User: A tyrosine on a helix of the target, a NUDIX domain-containing protein from Streptomyces, marks a site that also includes strands and acidic loops.

The target sequence is: MPTPPHPRTASAPFEQDPAAPPRTGPGYRPLTEVVLLALRSDGRVALVRRAGCPDQGQLALVGGRLEPAEWLDEAACRQASHALGIQVDVQDIELSGLLHYRSEQGAGRLCTVFATQHWSGEPRNAAPLKHSEVVWADPGGPPADCRPLTHAVLNQYVAGTLYGALAMPAAG

The starting minibinder is: MRRITYFFFLYFKVKKLMKEKNADDESWELFRKGQEINKEAWDIEDREERFETRQEAEKYLYEVLERLKKS

Here is the predicted structure of the unmutated complex.
């Protein structure tokens, strides 16, 4: 069965200005990251202290970059296994928000925020070359030495906000 | 289509609002009951039963919200 036609609209957003130079190269591709709030029964969340640069010594949420050929929830489960040694079923992953953060130069990241309240295995520091410890913290009052991104995600989660935009501070 | 619950997402929002509105003792008791039921779900192996138990816990948080609207 044919799809019903969409109403015709002016295609100006997609039409190329004839005075502009031809488009070359790929379009803008922000990095895609996931973070996982692994929530213990008392409501505390797992944080990892970074052992190396950047942000050595700061606390971060479990997370990392999306890899090719992987769905976002699968990436969250992989990151939990790598950082904490736990096994999270994708059926126990809950989408909680999206955070878009970027610098004034336009480089940025799309960070999909997931939560889970169920896993198997005992959480531990499973990546001792990348992390120096695992810390269980109250999302409503996290340690002051969390990364700015960690603070932003936790504030978003506690406030119940689904979408957030964050300007990255200038490199210092 | 996955059935999901957002107990802690709702929990932190409700807790903040209760403090802002000086919720009464009955509201705090309902809130604590919801938290206890959610903790019981951690030991439930069957995913459907676990979901239903957490959904029950959420109903207590929704009841607190209703009480706060009336205050």
């Amino acid at each position: 069965m044919p799809t019903p036609p969409h109403p015709r609209t002016a295609s100006a957003p997609f039409e190329q200005d004839p005075a502009a130079p031809p488009r070359t190269g790929p379009g803008y591709r922000p990095l895609t990251e996931v973070v996982l709030l692994a929530l213990r029964s008392d409501g505390r969340v797992a944080l990892v202290r970074r052992a190396g640069c950047p942000d050595q010594g700061q606390l971060a949420l479990v997370g990392g970059r999306l890899e090719p050929a992987e769905w976002l929830d699968e990436a969250a489960c992989r990151q939990a296994s790598h950082a904490l040694g736990i096994q999270v079923d994708v059926q126990d992953i809950e989408l909680s928000g999206l955070l878009h953060y970027r610098s004034e130069q336009g480089a940025g990241r799309l960070c999909t925020v997931f939560a889970t309240q169920h896993w198997s295995g005992e959480p531990r520091n499973a990546a001792p070359l990348k992390h120096s410890e695992v810390v269980w913290a109250d999302p409503g009052g996290p340690p002051a030495d969390c990364r700015p991104l960690t603070h932003a995600v936790l504030n978003q989660y506690v406030a119940g906000t689904l979408y957030g935009a964050l300007a990255m501070p200038a490199a210092g | 289509m996955r059935r999901i619950t957002y107990f802690f997402f709702l929990y932190f929002k409700v807790k903040k609002l209760m403090k802002e509105k000086n919720a009464d003792d009955e509201s705090w008791e309902l809130f604590r009951k919801g938290q206890e039921i959610n903790k019981e779900a951690w030991d439930i192996e069957d995913r459907e039963e676990r979901f239903e138990t957490r959904q029950e816990a959420e109903k207590y948080l929704y009841e607190v919200l209703e009480r706060l609207k009336k205050s």

How do they meet?

Reply: All structures and outcomes here come from computed models of the interface, with no affinity measured. That tyrosine, Tyr157, touches Phe8, Phe9 and Phe12 on the binder's first helix. The second helix lays Trp42 against the target around Ser41 and Gln117, and the third pairs Arg47 with target Asp89 and Asp92, and Arg50 with Asp92. Each round mutates the best design so far, the incumbent, and is judged against it.

User: What does R2E+F12R do?

Reply: It comes out far behind in the prediction. In the starting binder, Arg2 in the opening loop hydrogen-bonds to the backbone of target Val90 and Ile93, while Phe12 rests on target Pro139, Tyr157 and Val158. The variant cannot be placed reliably, so its contacts are unknown. A charge on that hydrophobic patch may be costly, but the two mutations cannot be separated.

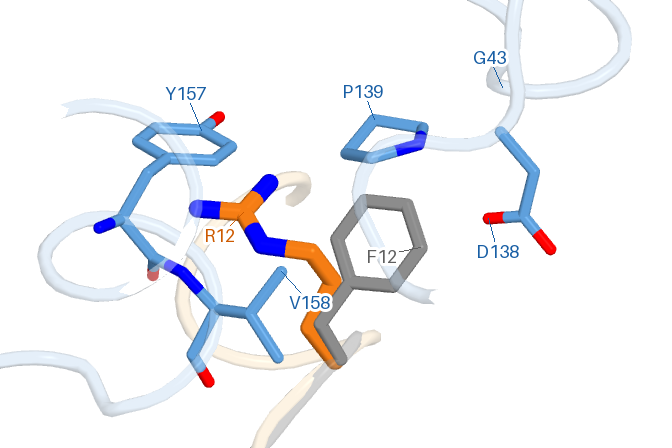
F12R, overlaid on the earlier pose near target Pro139, Tyr157 and Val158, with the old side chain gray, the new one orange and target residues blue. Only one of the repeated predictions is pictured each time, with dashes for its possible hydrogen bonds; the text goes by what most predictions agree on, which may be fewer bonds.

User: And F9Y+R50M?

Reply: This pair comes out behind. Binder Tyr9 keeps the phenylalanine's contacts and adds a hydrogen bond to the backbone of target Gly160. Met50 still touches target His118 but cannot form the salt bridge to Asp92, and binder Lys39 leaves target Ser41. The lost charge pair plausibly outweighs the new bond.

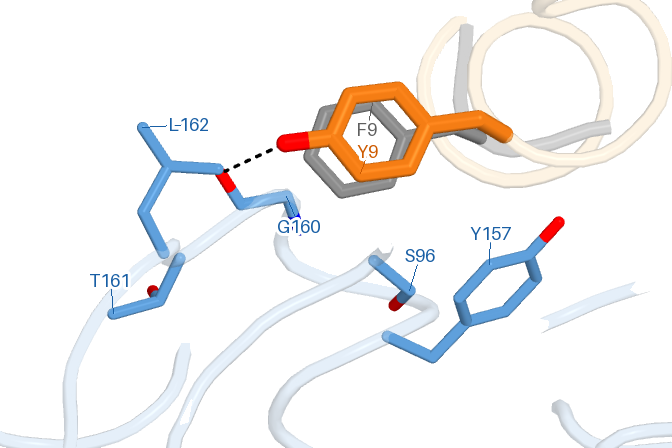
F9Y beside target Ser96, Tyr157 and Gly160.

User: What about R50N alone?

Reply: The prediction puts it far behind. No dependable pose emerges, but asparagine is short and neutral, so it probably cannot replace arginine's salt bridge to target Asp92 or its packing against His118.

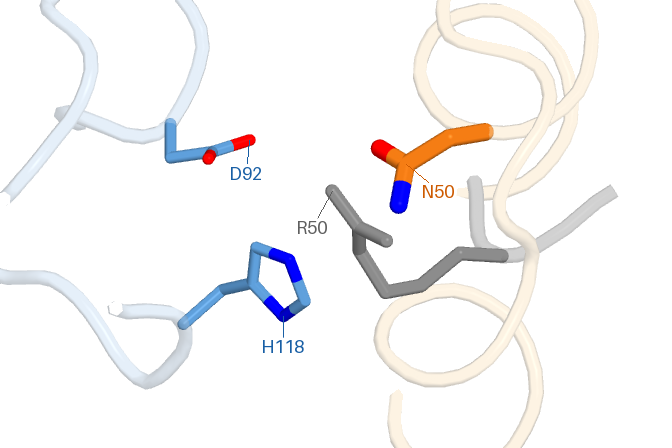
R50N with target Asp92 and His118.

User: How does F12L+K13R fare?

Reply: It falls behind the starting design. On the first helix, Leu12 holds target Pro139 and Tyr157 but misses Val158. Arg13 touches target Ala159 and bonds to its backbone, where lysine only grazed Val158, and binder Lys39 again loses Ser41. Poorer coverage of the hydrophobic patch is a possible cause, though neither mutation is tested alone.

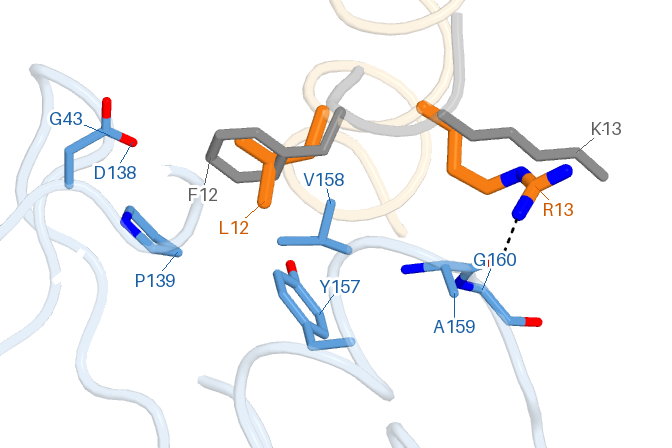
F12L+K13R near target Pro139, Tyr157, Val158 and Ala159.

User: What happens with F9M?

Reply: It comes out ahead in the prediction and becomes the incumbent. Like phenylalanine, Met9 lies against target Tyr157 and Gly160, although its backbone hydrogen bond to Tyr157 is absent in this model. Elsewhere, binder Thr5 gains a hydrogen bond to target Glu94. A slender, flexible side chain may settle onto this surface more easily than a ring.

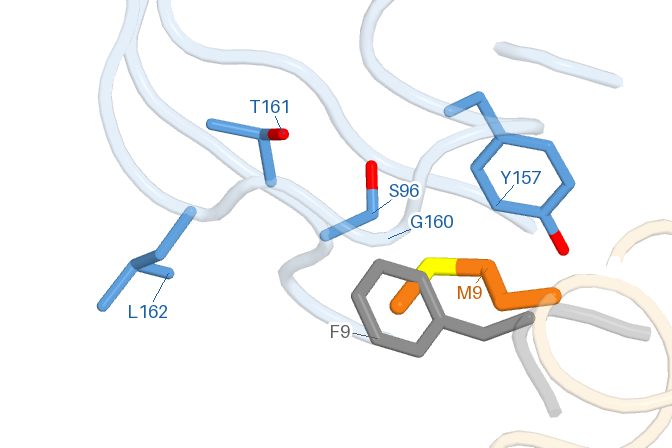
F9M beside target Ser96, Tyr157 and Gly160.

User: And M9W at the same position?

Reply: Tryptophan comes out behind, so Met9 stays. It touches the same target residues, Tyr157 and Gly160, and even restores the backbone hydrogen bond. The contacts therefore don't explain the result, though a rigid, bulky ring may fit less comfortably.

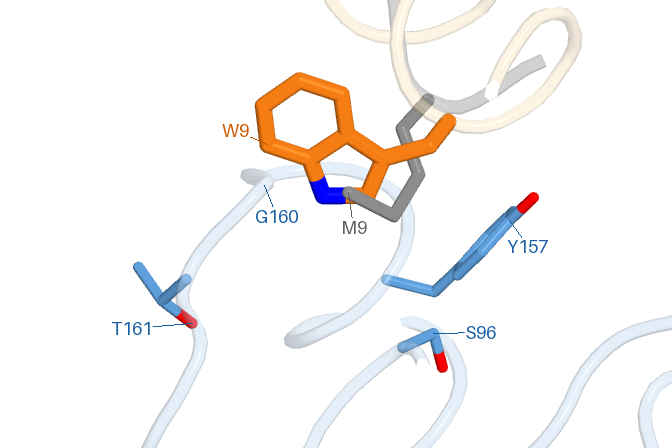
M9W with target Ser96, Tyr157 and Gly160.

User: On the second helix, what does W42Y do?

Reply: It moves ahead and is carried forward alongside F9M. Tryptophan lay against target Ser41, Gln117, His118 and Trp119. Tyrosine contacts Arg40, Ser41 and Gln117, and hydrogen-bonds to the backbone of Leu39 and Arg40. Binder Thr5 and Arg54 each lose a hydrogen bond, but a ring whose hydroxyl can engage the target's backbone seems to more than compensate.

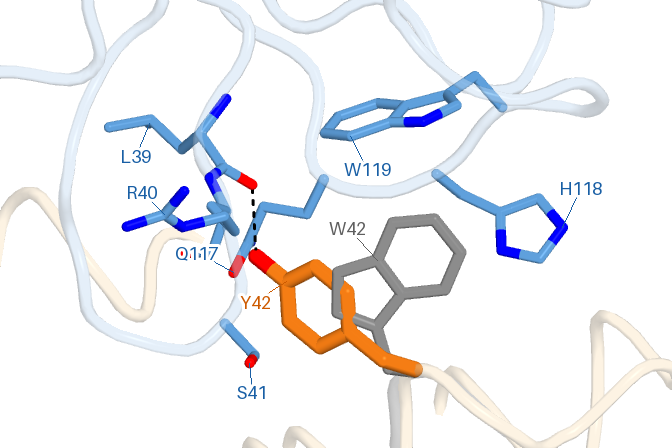
W42Y among target Leu39, Arg40, Ser41, Gln117 and His118.

User: What comes of F8Y?

Reply: It comes out about level and is not kept. Binder Tyr8 retains the ring's contacts with target Leu39, Gly43, Gln117 and Tyr157, adding hydrogen bonds to the backbone of Ser41 and Gly43. Those bonds may only repay the cost of taking the hydroxyl out of water.

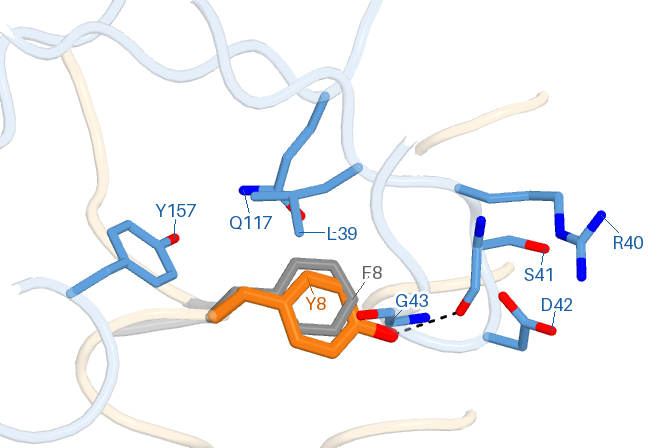
F8Y near target Leu39, Ser41, Gly43 and Tyr157.

User: And K19E?

Reply: The prediction is essentially unchanged, and the incumbent stands. Neither lysine nor glutamate at this first-helix position makes lasting contact with the target, which probably explains why reversing the charge matters so little.

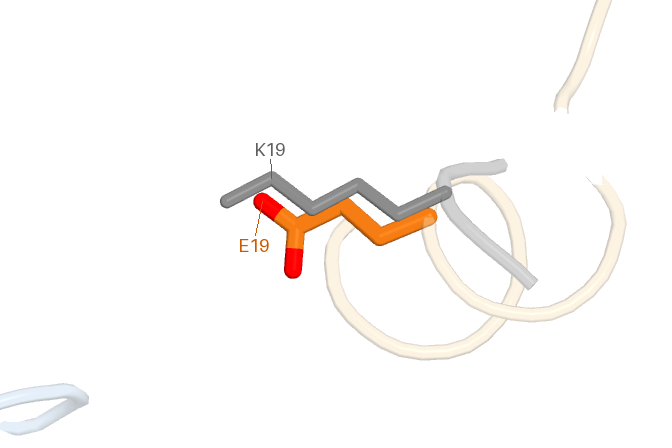
K19E, with no target residue close enough to be drawn.

User: How does Y42V compare?

Reply: Valine comes out behind. It only brushes target Ser41 and His118, giving up tyrosine's packing and its bonds to the Leu39 and Arg40 backbone. Binder Arg47 also loses a hydrogen bond to target Gln91. Valine appears too short to span the gap.

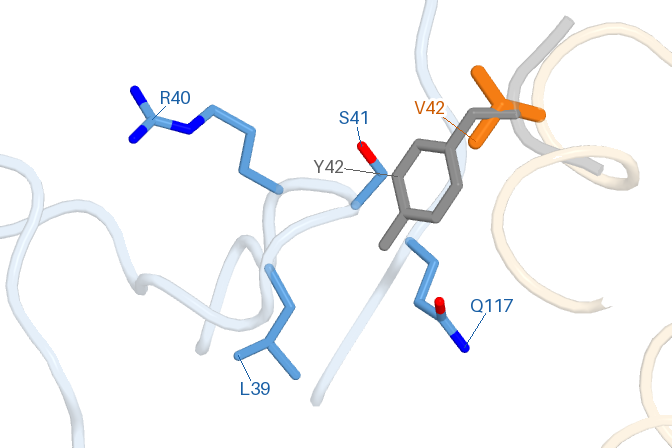
Y42V beside target Leu39, Arg40, Ser41 and Gln117.

User: What about N38D?

Reply: This round ends roughly even, so Asn38 remains. On the second helix, aspartate hydrogen-bonds to target Gln117, which asparagine only skims in the incumbent's model. Here too, an extra polar contact brings no clear predicted gain.

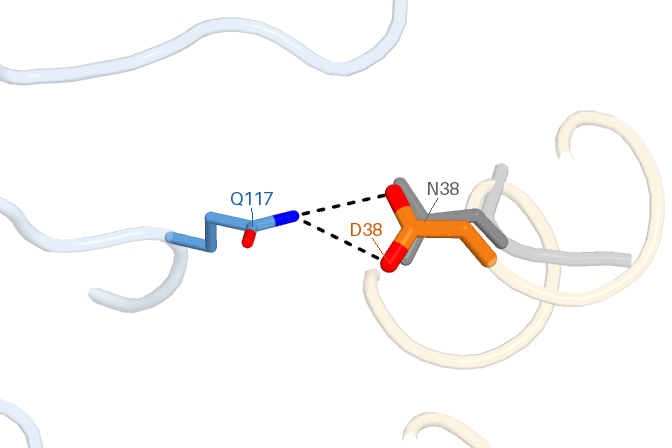
N38D next to target Gln117.

User: What is the result of T5H+Y42M?

Reply: Together they come out far behind. In the opening loop, His5 leans on target Glu94, which threonine hardly reached. Met42 keeps the packing against target Arg40, Ser41 and Gln117 and gains a backbone hydrogen bond to His118, but tyrosine's bonds are gone. Binder Arg54 trades the backbone of target Gln117 for a salt bridge with Glu94. Losing the hydroxyl may contribute, though the histidine could also be responsible.

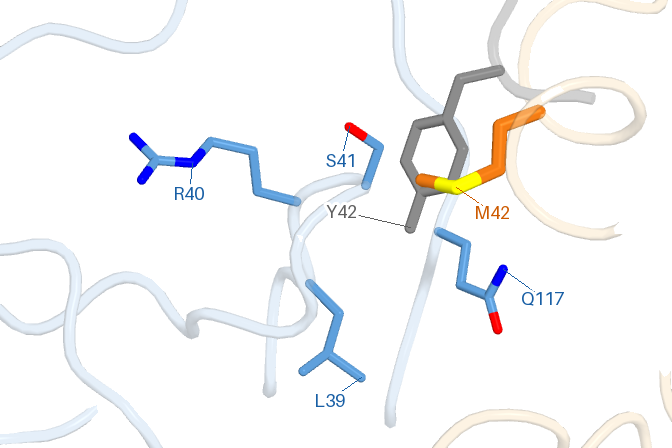
Y42M with target Leu39, Arg40, Ser41 and Gln117.

User: And R50T, on the third helix?

Reply: It lands far behind the incumbent. Arginine's salt bridge to target Asp92 and its hydrogen bond and packing with His118 all vanish, and threonine holds nothing steadily. Binder Thr5 and Arg54 pick up target Glu94, while Ile4 loses it and Arg54 releases the Gln117 backbone. Every variant lacking Arg50 has trailed, suggesting that both reach and positive charge matter.

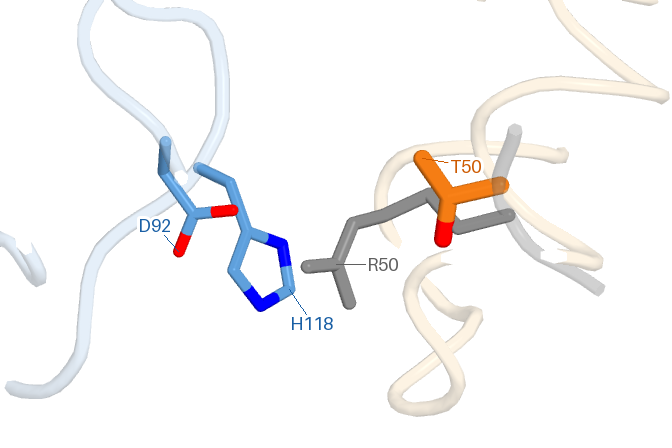
R50T near target Asp92 and His118.

User: What does F8A do?

Reply: Alanine comes out behind in the prediction. The ring's contacts with target Leu39, Gly43, Gln117 and Tyr157 give way to a backbone hydrogen bond with Glu94, and the binder shifts. Its Ile4 now meets target Ile93 and Leu95, Thr5 bonds to Glu94, and Arg2 lets go of Val90, Gln91 and Ile93. A large ring at position 8 seems to hold the binder in place.

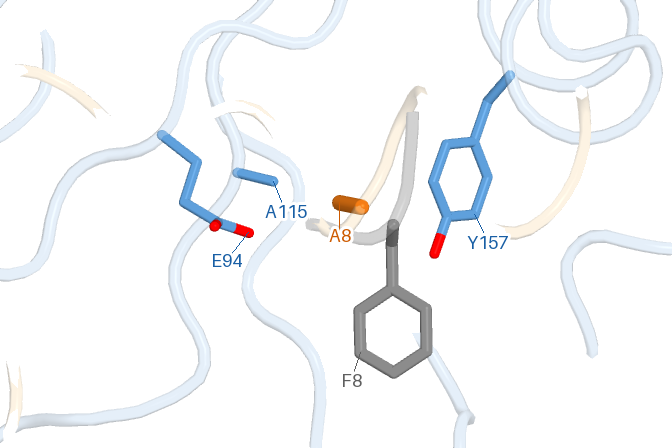
F8A, with the old binder overlaid on the new pose, near target Glu94, Ala115 and Tyr157.

User: How about M9I?

Reply: It comes out behind. In the current incumbent, Met9 touches target Ser96, Tyr157 and Gly160 and makes the backbone hydrogen bond to Tyr157. Isoleucine keeps only the Tyr157 packing, and target Glu94 exchanges contact with binder Ile4 for bonds to Thr5. Isoleucine is similarly hydrophobic, but its shorter, branched shape probably covers less of this surface.

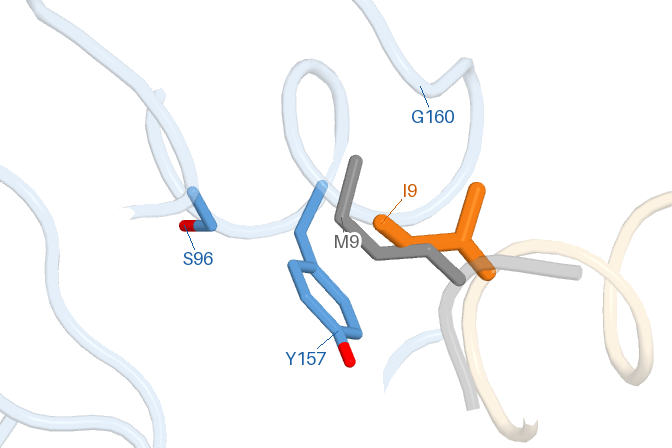
M9I beside target Ser96, Tyr157 and Gly160.

User: What happens with R2N?

Reply: The two designs come out about level, and Arg2 is retained. Asparagine has no stable partner, whereas arginine forms a salt bridge with target Asp73, bonds to the Val90 and Ile93 backbone and touches Gln91. These contacts near the chain's end apparently add little. That hints at F12R as the trouble in the first round, although glutamate at position 2 could behave differently from asparagine.

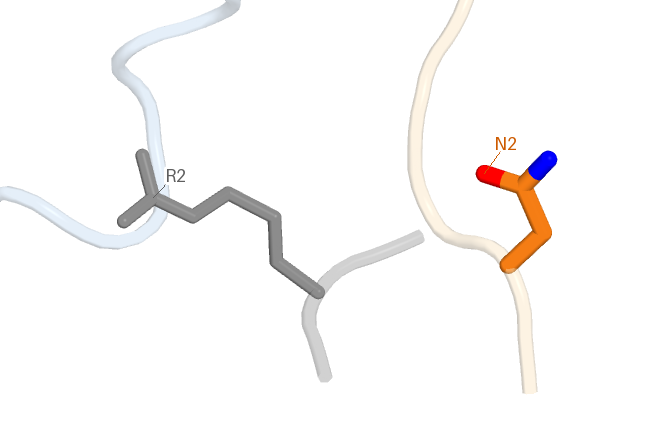
R2N, with the old binder overlaid on the new pose and no target residue near enough to draw.

User: And F7Y?

Reply: It finishes about even and is not adopted. Either ring at this first-helix position only grazes target Gln117. Binder Arg47 loses its hydrogen bond to target Gln91 without evident cost, so that same loss probably does not explain the Y42V result.

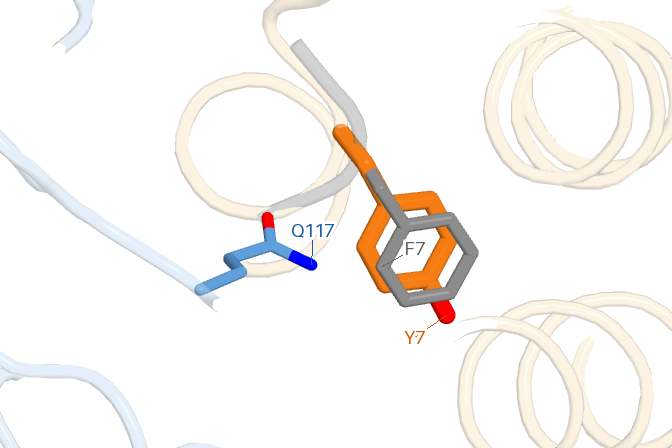
F7Y next to target Gln117.

User: What does T5S+F8W give?

Reply: The pair comes out ahead in the prediction and becomes the incumbent. Binder Trp8 keeps the contacts with target Leu39, Gly43, Gln117 and Tyr157, extends to Ser41 and Asp42, and hydrogen-bonds to Gln117. Ser5, like threonine, only skims target Glu94 and Gln117. The broader ring with its NH donor is the likelier cause, but no variant isolates it.

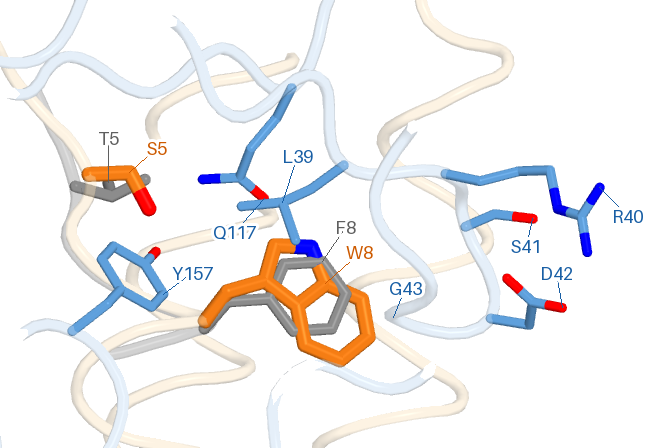
T5S+F8W with target Leu39, Ser41, Asp42, Gly43, Gln117 and Tyr157.

User: Which design is best overall?

Reply: The one carrying T5S+F8W+F9M+W42Y, which comes out far ahead of the start and has a confidently predicted interface.

Its sequence is: MRRISYFWMLYFKVKKLMKEKNADDESWELFRKGQEINKEAYDIEDREERFETRQEAEKYLYEVLERLKKS

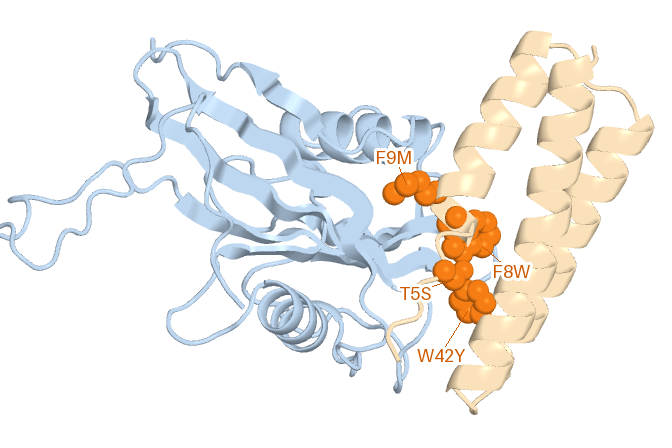
The final complex, with the target pale blue, the binder pale orange and the side chains that differ from the start as orange spheres.

User: So what does this target want from a binder?

Reply: The predictions favor a hydrophobic cluster around target Tyr157: a large aromatic at binder position 8, flexible methionine at 9 and probably phenylalanine at 12, which is only changed in paired mutations. At 42 they favor tyrosine, which combines packing with hydrogen bonds to the backbone of target Leu39 and Arg40. At 50 they favor arginine, reaching target Asp92 and His118. Binder Arg47 and Arg54 add contacts with the target's aspartates and Gln117, respectively, but neither is tested directly.

The predictions argue against neutral replacements for Arg50, small side chains at 8 or 42, and isoleucine or bulky rings at 9. Positions 2, 7, 19 and 38 tolerate the single mutations tried. An added hydrogen bond is not enough by itself: the favored designs keep the hydrophobic cluster covered and the salt bridge from Arg50 to target Asp92 intact.